Our target was an RRM domain-containing protein from Phytophthora, possibly just one domain of it: MLSTHVSVIGLHWKTDETRLREVFANYGTLEEADLVTPEYSSMHLWASLVYSTFDEALEATSEMNGQELDGRLLRVSIVDPPMEDDPAAN

We started from this nanobody, numbered sequentially along the chain rather than by an antibody scheme: DVQLVESGGGLVQPGGSLRLSCAYSGSVSSIDFMDWYRQAPGKERELVAGIELPDSDDADSTNYADSVKGRFTISRDSAKNTVYLQMNSLKPEDTAVYYCNAARFGWKSGTQYWGQGTQVTVSS

The site lay across the target's strands and neighbouring loops. There the target offered hydrophobic side chains such as I9, W46, V50 and V79, the acidic E32 and D34, and the basic R72 and R75.

Every structure and outcome here was predicted by computation, and none was checked by experiment. We compared each mutant with the best design so far, which I'll call the reference. At first that was the starting nanobody, which could not be placed reliably on the target.

## W107→F and T111→R

We began in the binder's CDR3, with a smaller aromatic ring and an added positive charge. Without a reliable pose, neither old residue had contacts we could name. The mutant behaved, in prediction, as a binder about equivalent to the reference. It had no dependable pose either, and we kept the original.

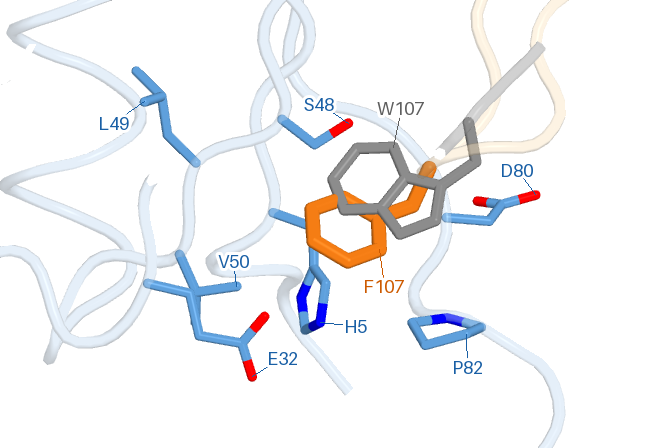
Binder W107→F near target H5, V50 and P82, with the old side chain gray, the new one orange and target residues blue. These views use one predicted model apiece and draw its polar contacts as dashes; the text goes by what most predictions agree on, which may be fewer bonds.

## W107→F and Q112→H

Next, the same phenylalanine came with a histidine further along CDR3, the old contacts again unknown. Against the reference, this pair likely lost on predicted binding. Its placement was still uncertain, so no contacts could explain why.

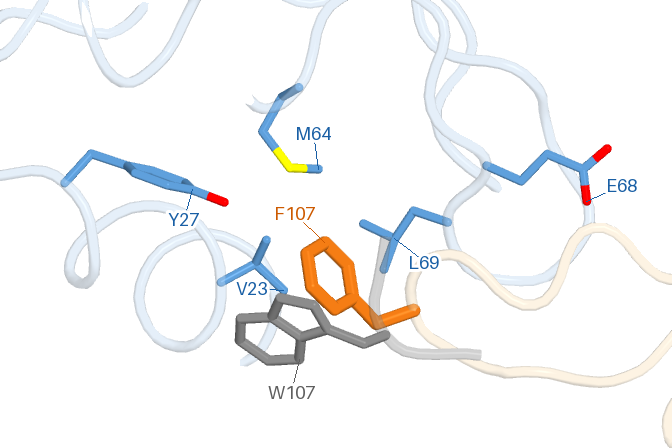
Binder W107→F near target V23, Y27 and M64, with the old binder laid onto the new pose.

## D58→I and F105→V

Here an acid in CDR2 became hydrophobic and a ring in CDR3 became a small branched side chain. Neither had any assignable contacts beforehand. The mutations left the nanobody a stronger predicted binder, and both went into the new reference.

Now we had a credible pose. Binder I58 rested against target G66 and R75, and binder V105 against target I9 and W46. Branched hydrophobic groups plausibly suited these patches, including the hydrocarbon stretch of the arginine, but I can't divide the credit between them.

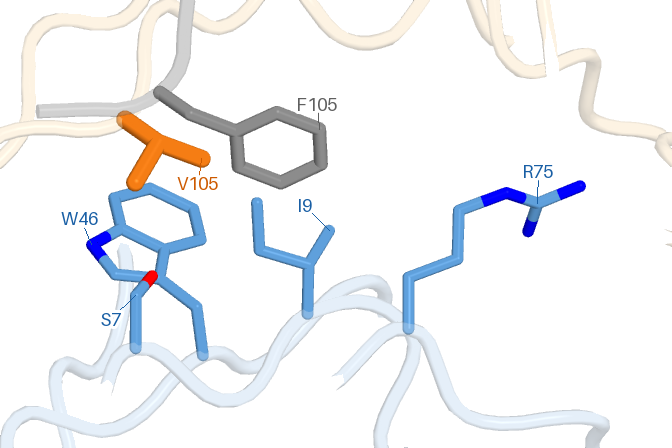
Binder F105→V among target S7, I9, W46 and R75.

## I58→P

We then looked at proline in place of that isoleucine, which lay against target G66 and R75. The predicted call was reduced binding, and the pose became uncertain. Proline may have constrained CDR2 awkwardly while offering less reach for packing. Isoleucine stayed.

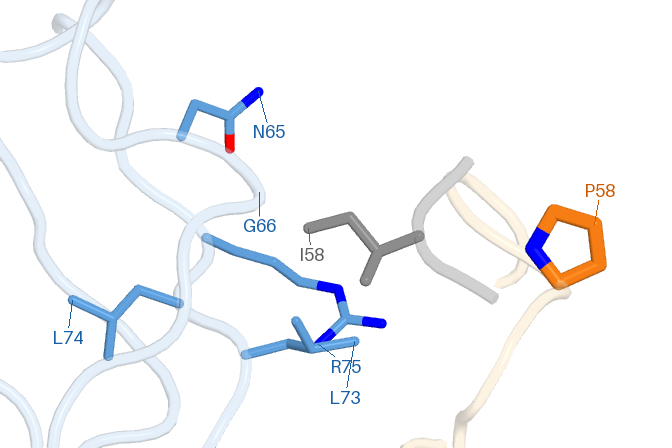
Binder I58→P near target G66, L73 and R75, with the mutant laid onto the earlier design's pose.

## S56→T and W107→F

Binder S56 had no consistent partner, whereas W107 nestled among target H5, S48, L49, V50, V79 and P82. The double mutant was modelled as a compromised binder, and we set it aside. No reliable pose remained. I suspect the smaller ring, given how much the tryptophan touched, though this pair could not isolate it.

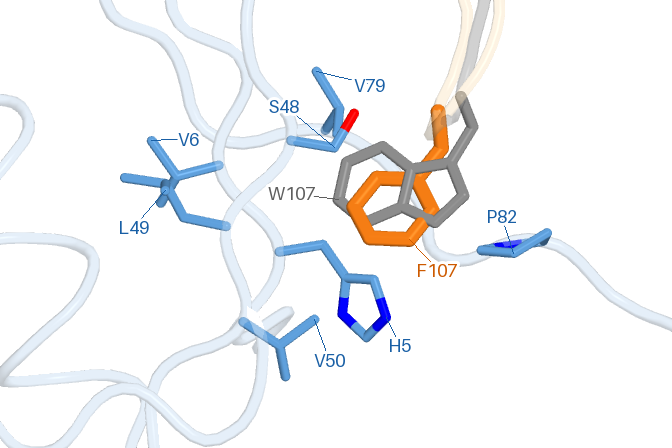
Binder W107→F beside target H5, S48, V50 and V79.

## E52→Y

This mutation replaced a CDR2 glutamate that formed salt bridges with target R72 and R75. Against the reference, it roughly tied on predicted binding. The tyrosine leaned on target I9 and R75, so new packing may have offset the lost charge pairing. We kept the glutamate.

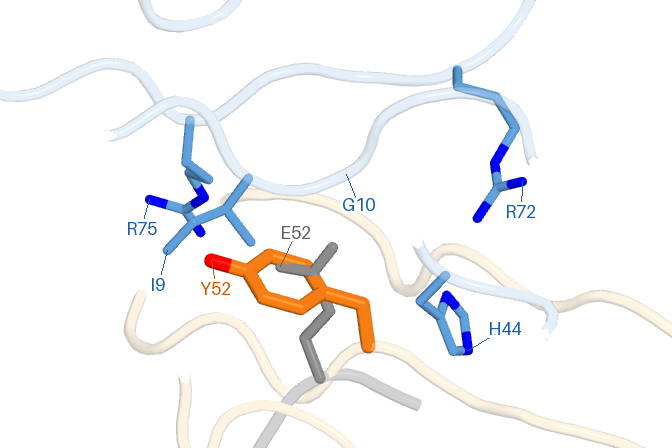
Binder E52→Y with target I9, H44, R72 and R75.

## W107→F and Q112→H, in a new background

This pair returned, now with binder W107 seated around target V50 and V79, and binder Q112 grazing target P38, E39 and Y40. It left the nanobody a weaker predicted binder and was dropped. The pose was no longer trustworthy, and either mutation could have been responsible.

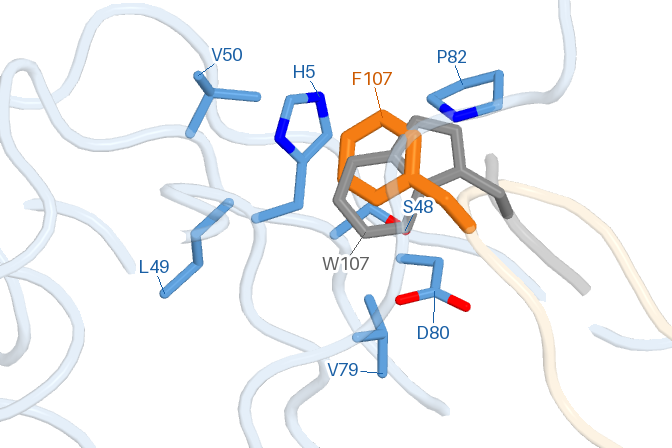
Binder W107→F near target H5, V50, V79 and P82.

## S109→I

Next we looked at isoleucine in place of a CDR3 serine whose backbone hydrogen-bonded to target W46. The prediction was reduced binding, with no clear placement, so serine stayed. Isoleucine has the same backbone groups, which suggests that its bulk or branching disturbed the loop.

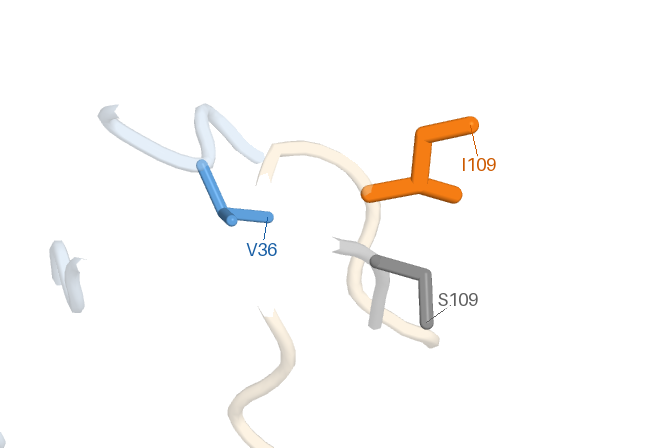
Binder S109→I near target V36, with the mutant laid onto the earlier design's pose.

## P54→G

This mutation swapped rigid proline for flexible glycine at a CDR2 position with no lasting target contact. The mutant behaved as an improved binder in the prediction and became the reference.

Glycine made no lasting contact either, but the pose shifted. Target R75 traded its salt bridge with binder E52 for one with binder D32, and the binder's framework residue Y37 settled against target Y40. Perhaps a looser loop let the nanobody seat itself better. A residue can evidently matter without touching the target.

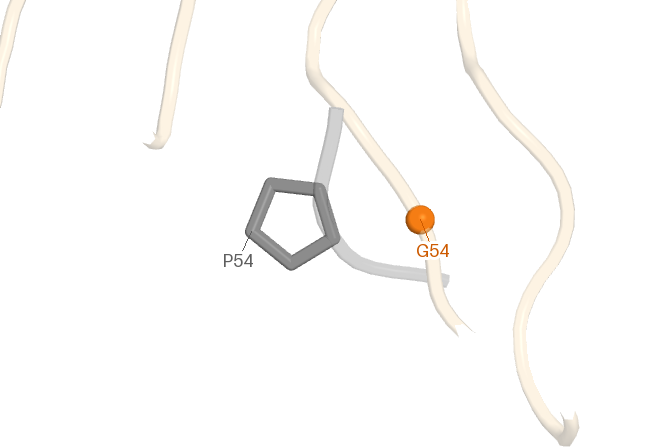
Binder P54→G, with the old binder laid onto the new pose and no target residue close enough to draw.

## F33→H and G50→V

Binder F33, in CDR1, pressed against target I9, H44 and W46, while binder G50, in CDR2, just brushed target M43 and H44. Against the reference, this mutant lost heavily on predicted binding and was discarded. It could no longer be placed with confidence. Histidine may have been too polar for that patch, or valine too large for the glycine's space.

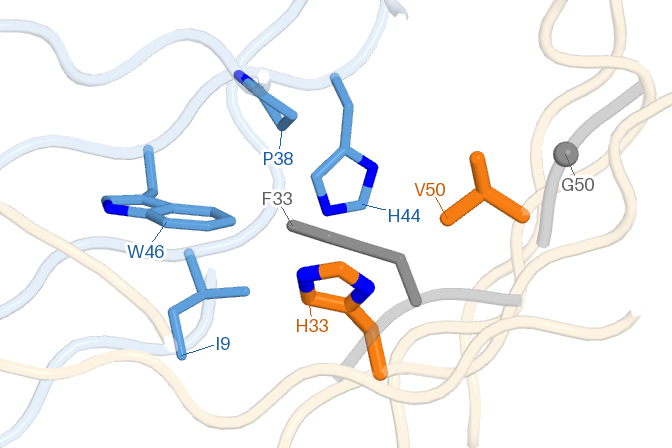
Binder F33→H and G50→V with target I9, P38, H44 and W46.

## Q112→K

By now binder Q112, in CDR3, made a hydrogen bond to the backbone of target E39. Lysine left the nanobody a weaker predicted binder, so glutamine stayed. The new side chain only skimmed target E39 and Y40. A positive charge near a glutamate apparently did not make up for the lost hydrogen bond.

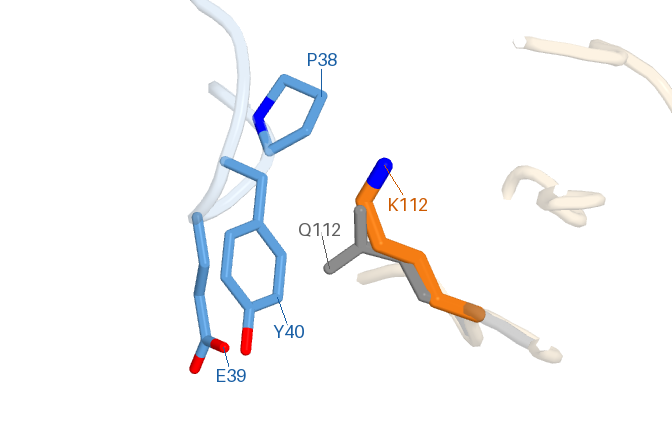
Binder Q112→K beside target P38, E39 and Y40.

## G106→Y

We looked next at tyrosine in place of a CDR3 glycine that scarcely reached target W46 and S48. The predicted call was greatly enhanced binding, and this became the reference.

The tyrosine hydrogen-bonded to the backbone of target D80 and lay against target P82 and A88, probably exploiting both a ring for packing and a hydroxyl for bonding. Elsewhere, binder E52 gained packing with target H44, and the backbones of binder T62 and W107 bonded to target R72 and W46, respectively. Binder K108 gave up its backbone bond to target S48.

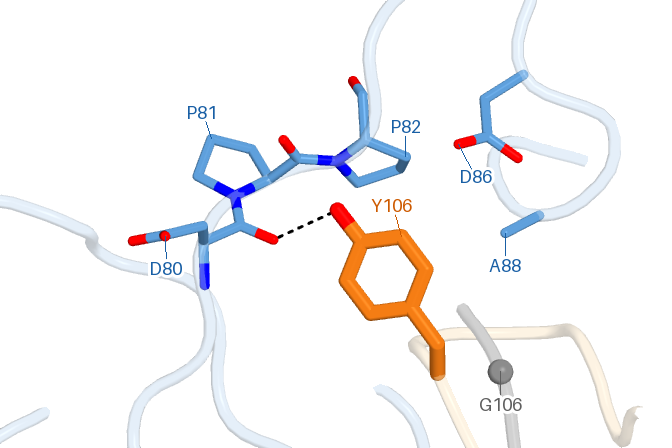
Binder G106→Y with target D80, P81, P82 and A88.

## W107→F

Now this mutation came alone. The tryptophan contacted target H5, S48, L49, V50, V79, P82, A88 and A89, and its backbone bonded to target W46 and S48. The mutant was modelled as a severely compromised binder, so tryptophan stayed.

Phenylalanine kept much of the packing but lost both alanines and those backbone bonds. Next door, binder Y106 lost its hold on target D80 and P82. I infer that the larger ring both filled the site and positioned the surrounding loop.

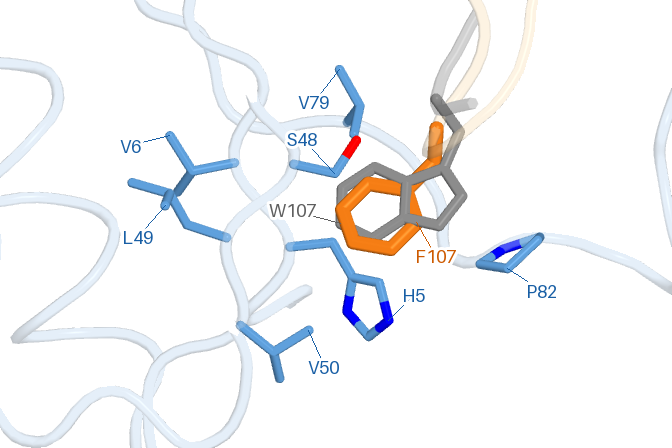
Binder W107→F among target H5, S48, L49, V50, V79 and P82.

## S109→I, in a new background

In this reference, binder S109 sat against target A88. Isoleucine lost by a wide margin on predicted binding and was not kept. It made only glancing contact with target W46. Binder W107 lost its packing with target A88, while binder K108 lost its backbone bond to that alanine and its packing with target V36. As before, a bulky, branched residue seemed to distort CDR3.

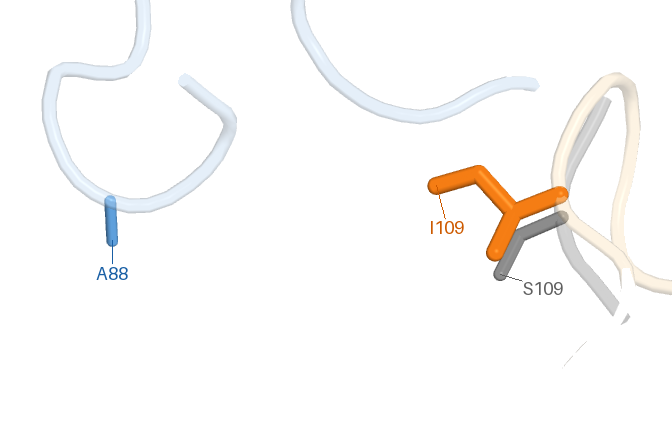
Binder S109→I beside target A88.

## I58→Y and Y106→L

Binder I58 lay against target G66, L73 and R75, and binder Y106 held target D80, P82 and A88. Mutating both left the nanobody a far weaker predicted binder, and the reference stood.

Binder Y58 hydrogen-bonded to target N65 and still met target R75, but binder L106 only grazed target W46 and S48. Binder D32 also lost its salt bridge, and binder E52 its grip on target H44. Losing the tyrosine at 106 plausibly hurt, although the ring at 58 may have contributed.

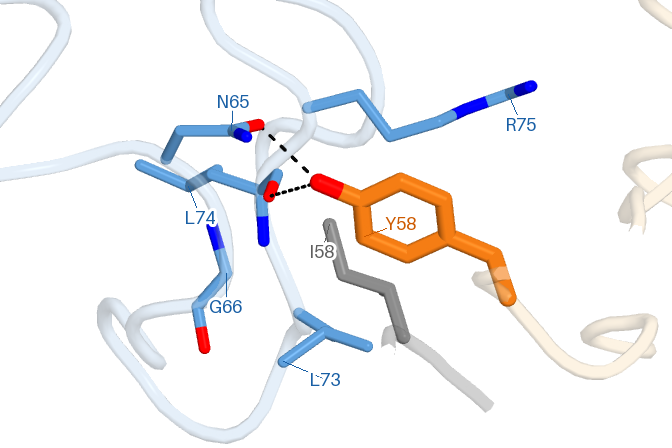
Binder I58→Y with target N65, G66, L73 and R75.

## E52→Y and K108→N

Here we looked at removing two charges. Binder E52 engaged target H44 and R72. Binder K108, in CDR3, formed salt bridges with target E32 and D34 and packed along target D34, V36, S48 and N90. The prediction was sharply reduced binding, with no reliable pose, and we kept neither mutation.

It is tempting to blame the lost lysine, since E52→Y alone had roughly tied. But that tie came before the glutamate changed partners, so either mutation could have mattered here.

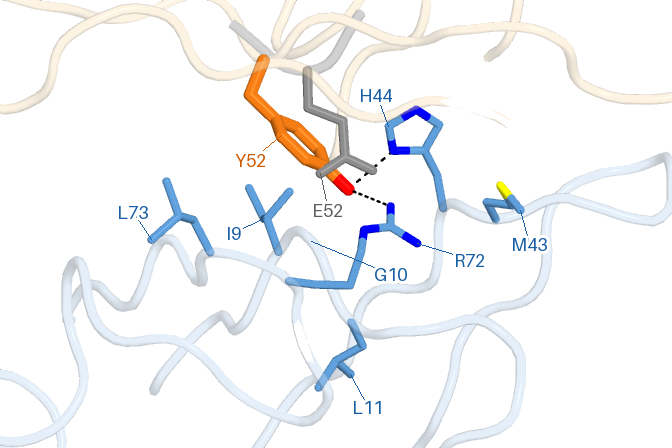
Binder E52→Y near target I9, M43, H44 and R72.

## I58→Y and W107→F

This mutant enlarged the isoleucine beside target G66, L73 and R75 and shrank the tryptophan in the patch around target V50, V79 and A88. It behaved as a badly compromised binder in the prediction and was set aside.

Binder Y58 bonded to target N65 but lost the old packing, and binder F107 again lacked the alanine contacts and backbone bonds. Binder D32 lost its salt bridge and binder E52 its hold on target H44, as in the other Y58 mutant. W107→F had been very costly alone, so the tyrosine's share remained unclear.

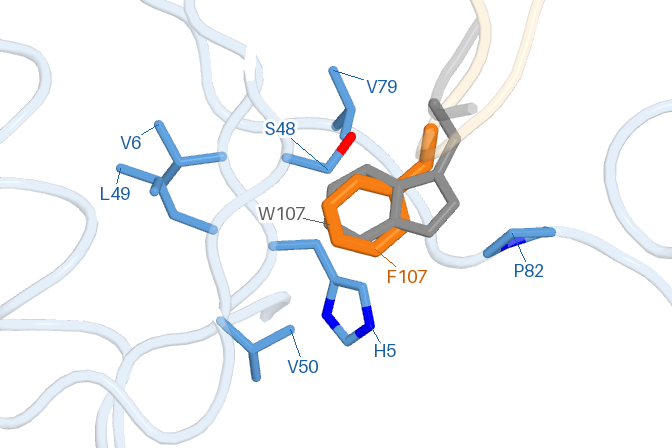
Binder W107→F with target H5, V6, V50, V79 and P82.

## What this target wanted

The best design carried P54→G, D58→I, F105→V and G106→Y. It had a confidently modelled interface and was predicted to bind far better than the start. Here is its sequence: DVQLVESGGGLVQPGGSLRLSCAYSGSVSSIDFMDWYRQAPGKERELVAGIELGDSDIADSTNYADSVKGRFTISRDSAKNTVYLQMNSLKPEDTAVYYCNAARVYWKSGTQYWGQGTQVTVSS

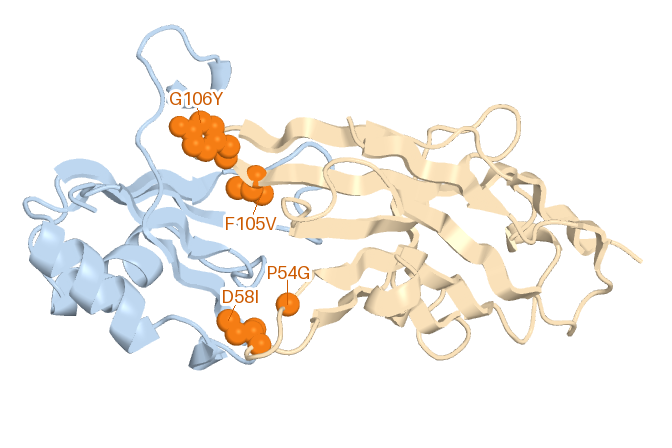
The whole final complex, with the target pale blue, the binder pale orange and the side chains that differ from the start as orange spheres.

So what did the predictions favor? Much of the interface rested on the binder's CDR3. They favored tyrosine at 106 to reach target D80 and P82, tryptophan at 107 to cover the strands, and a small serine at 109. Valine at 105 against target I9 and W46, and lysine at 108 facing target E32 and D34, also fitted, though neither was tested alone.

Around that core, they favored a flexible glycine at binder position 54, isoleucine at 58 and a hydrogen-bonding glutamine at 112. Binder F33 supplied aromatic packing, and the acids at 32 and 52 paired with target R75 and R72, although tyrosine was tolerated at 52 in an earlier pose. The framework added contacts with target Y40, M43 and R72.

The predictions argued against shrinking binder W107 to phenylalanine, crowding 109 with isoleucine, stiffening 58 with proline or putting lysine at 112. They favored extending CDR3's reach while preserving the backbone hydrogen bonds that appeared to hold it against the target.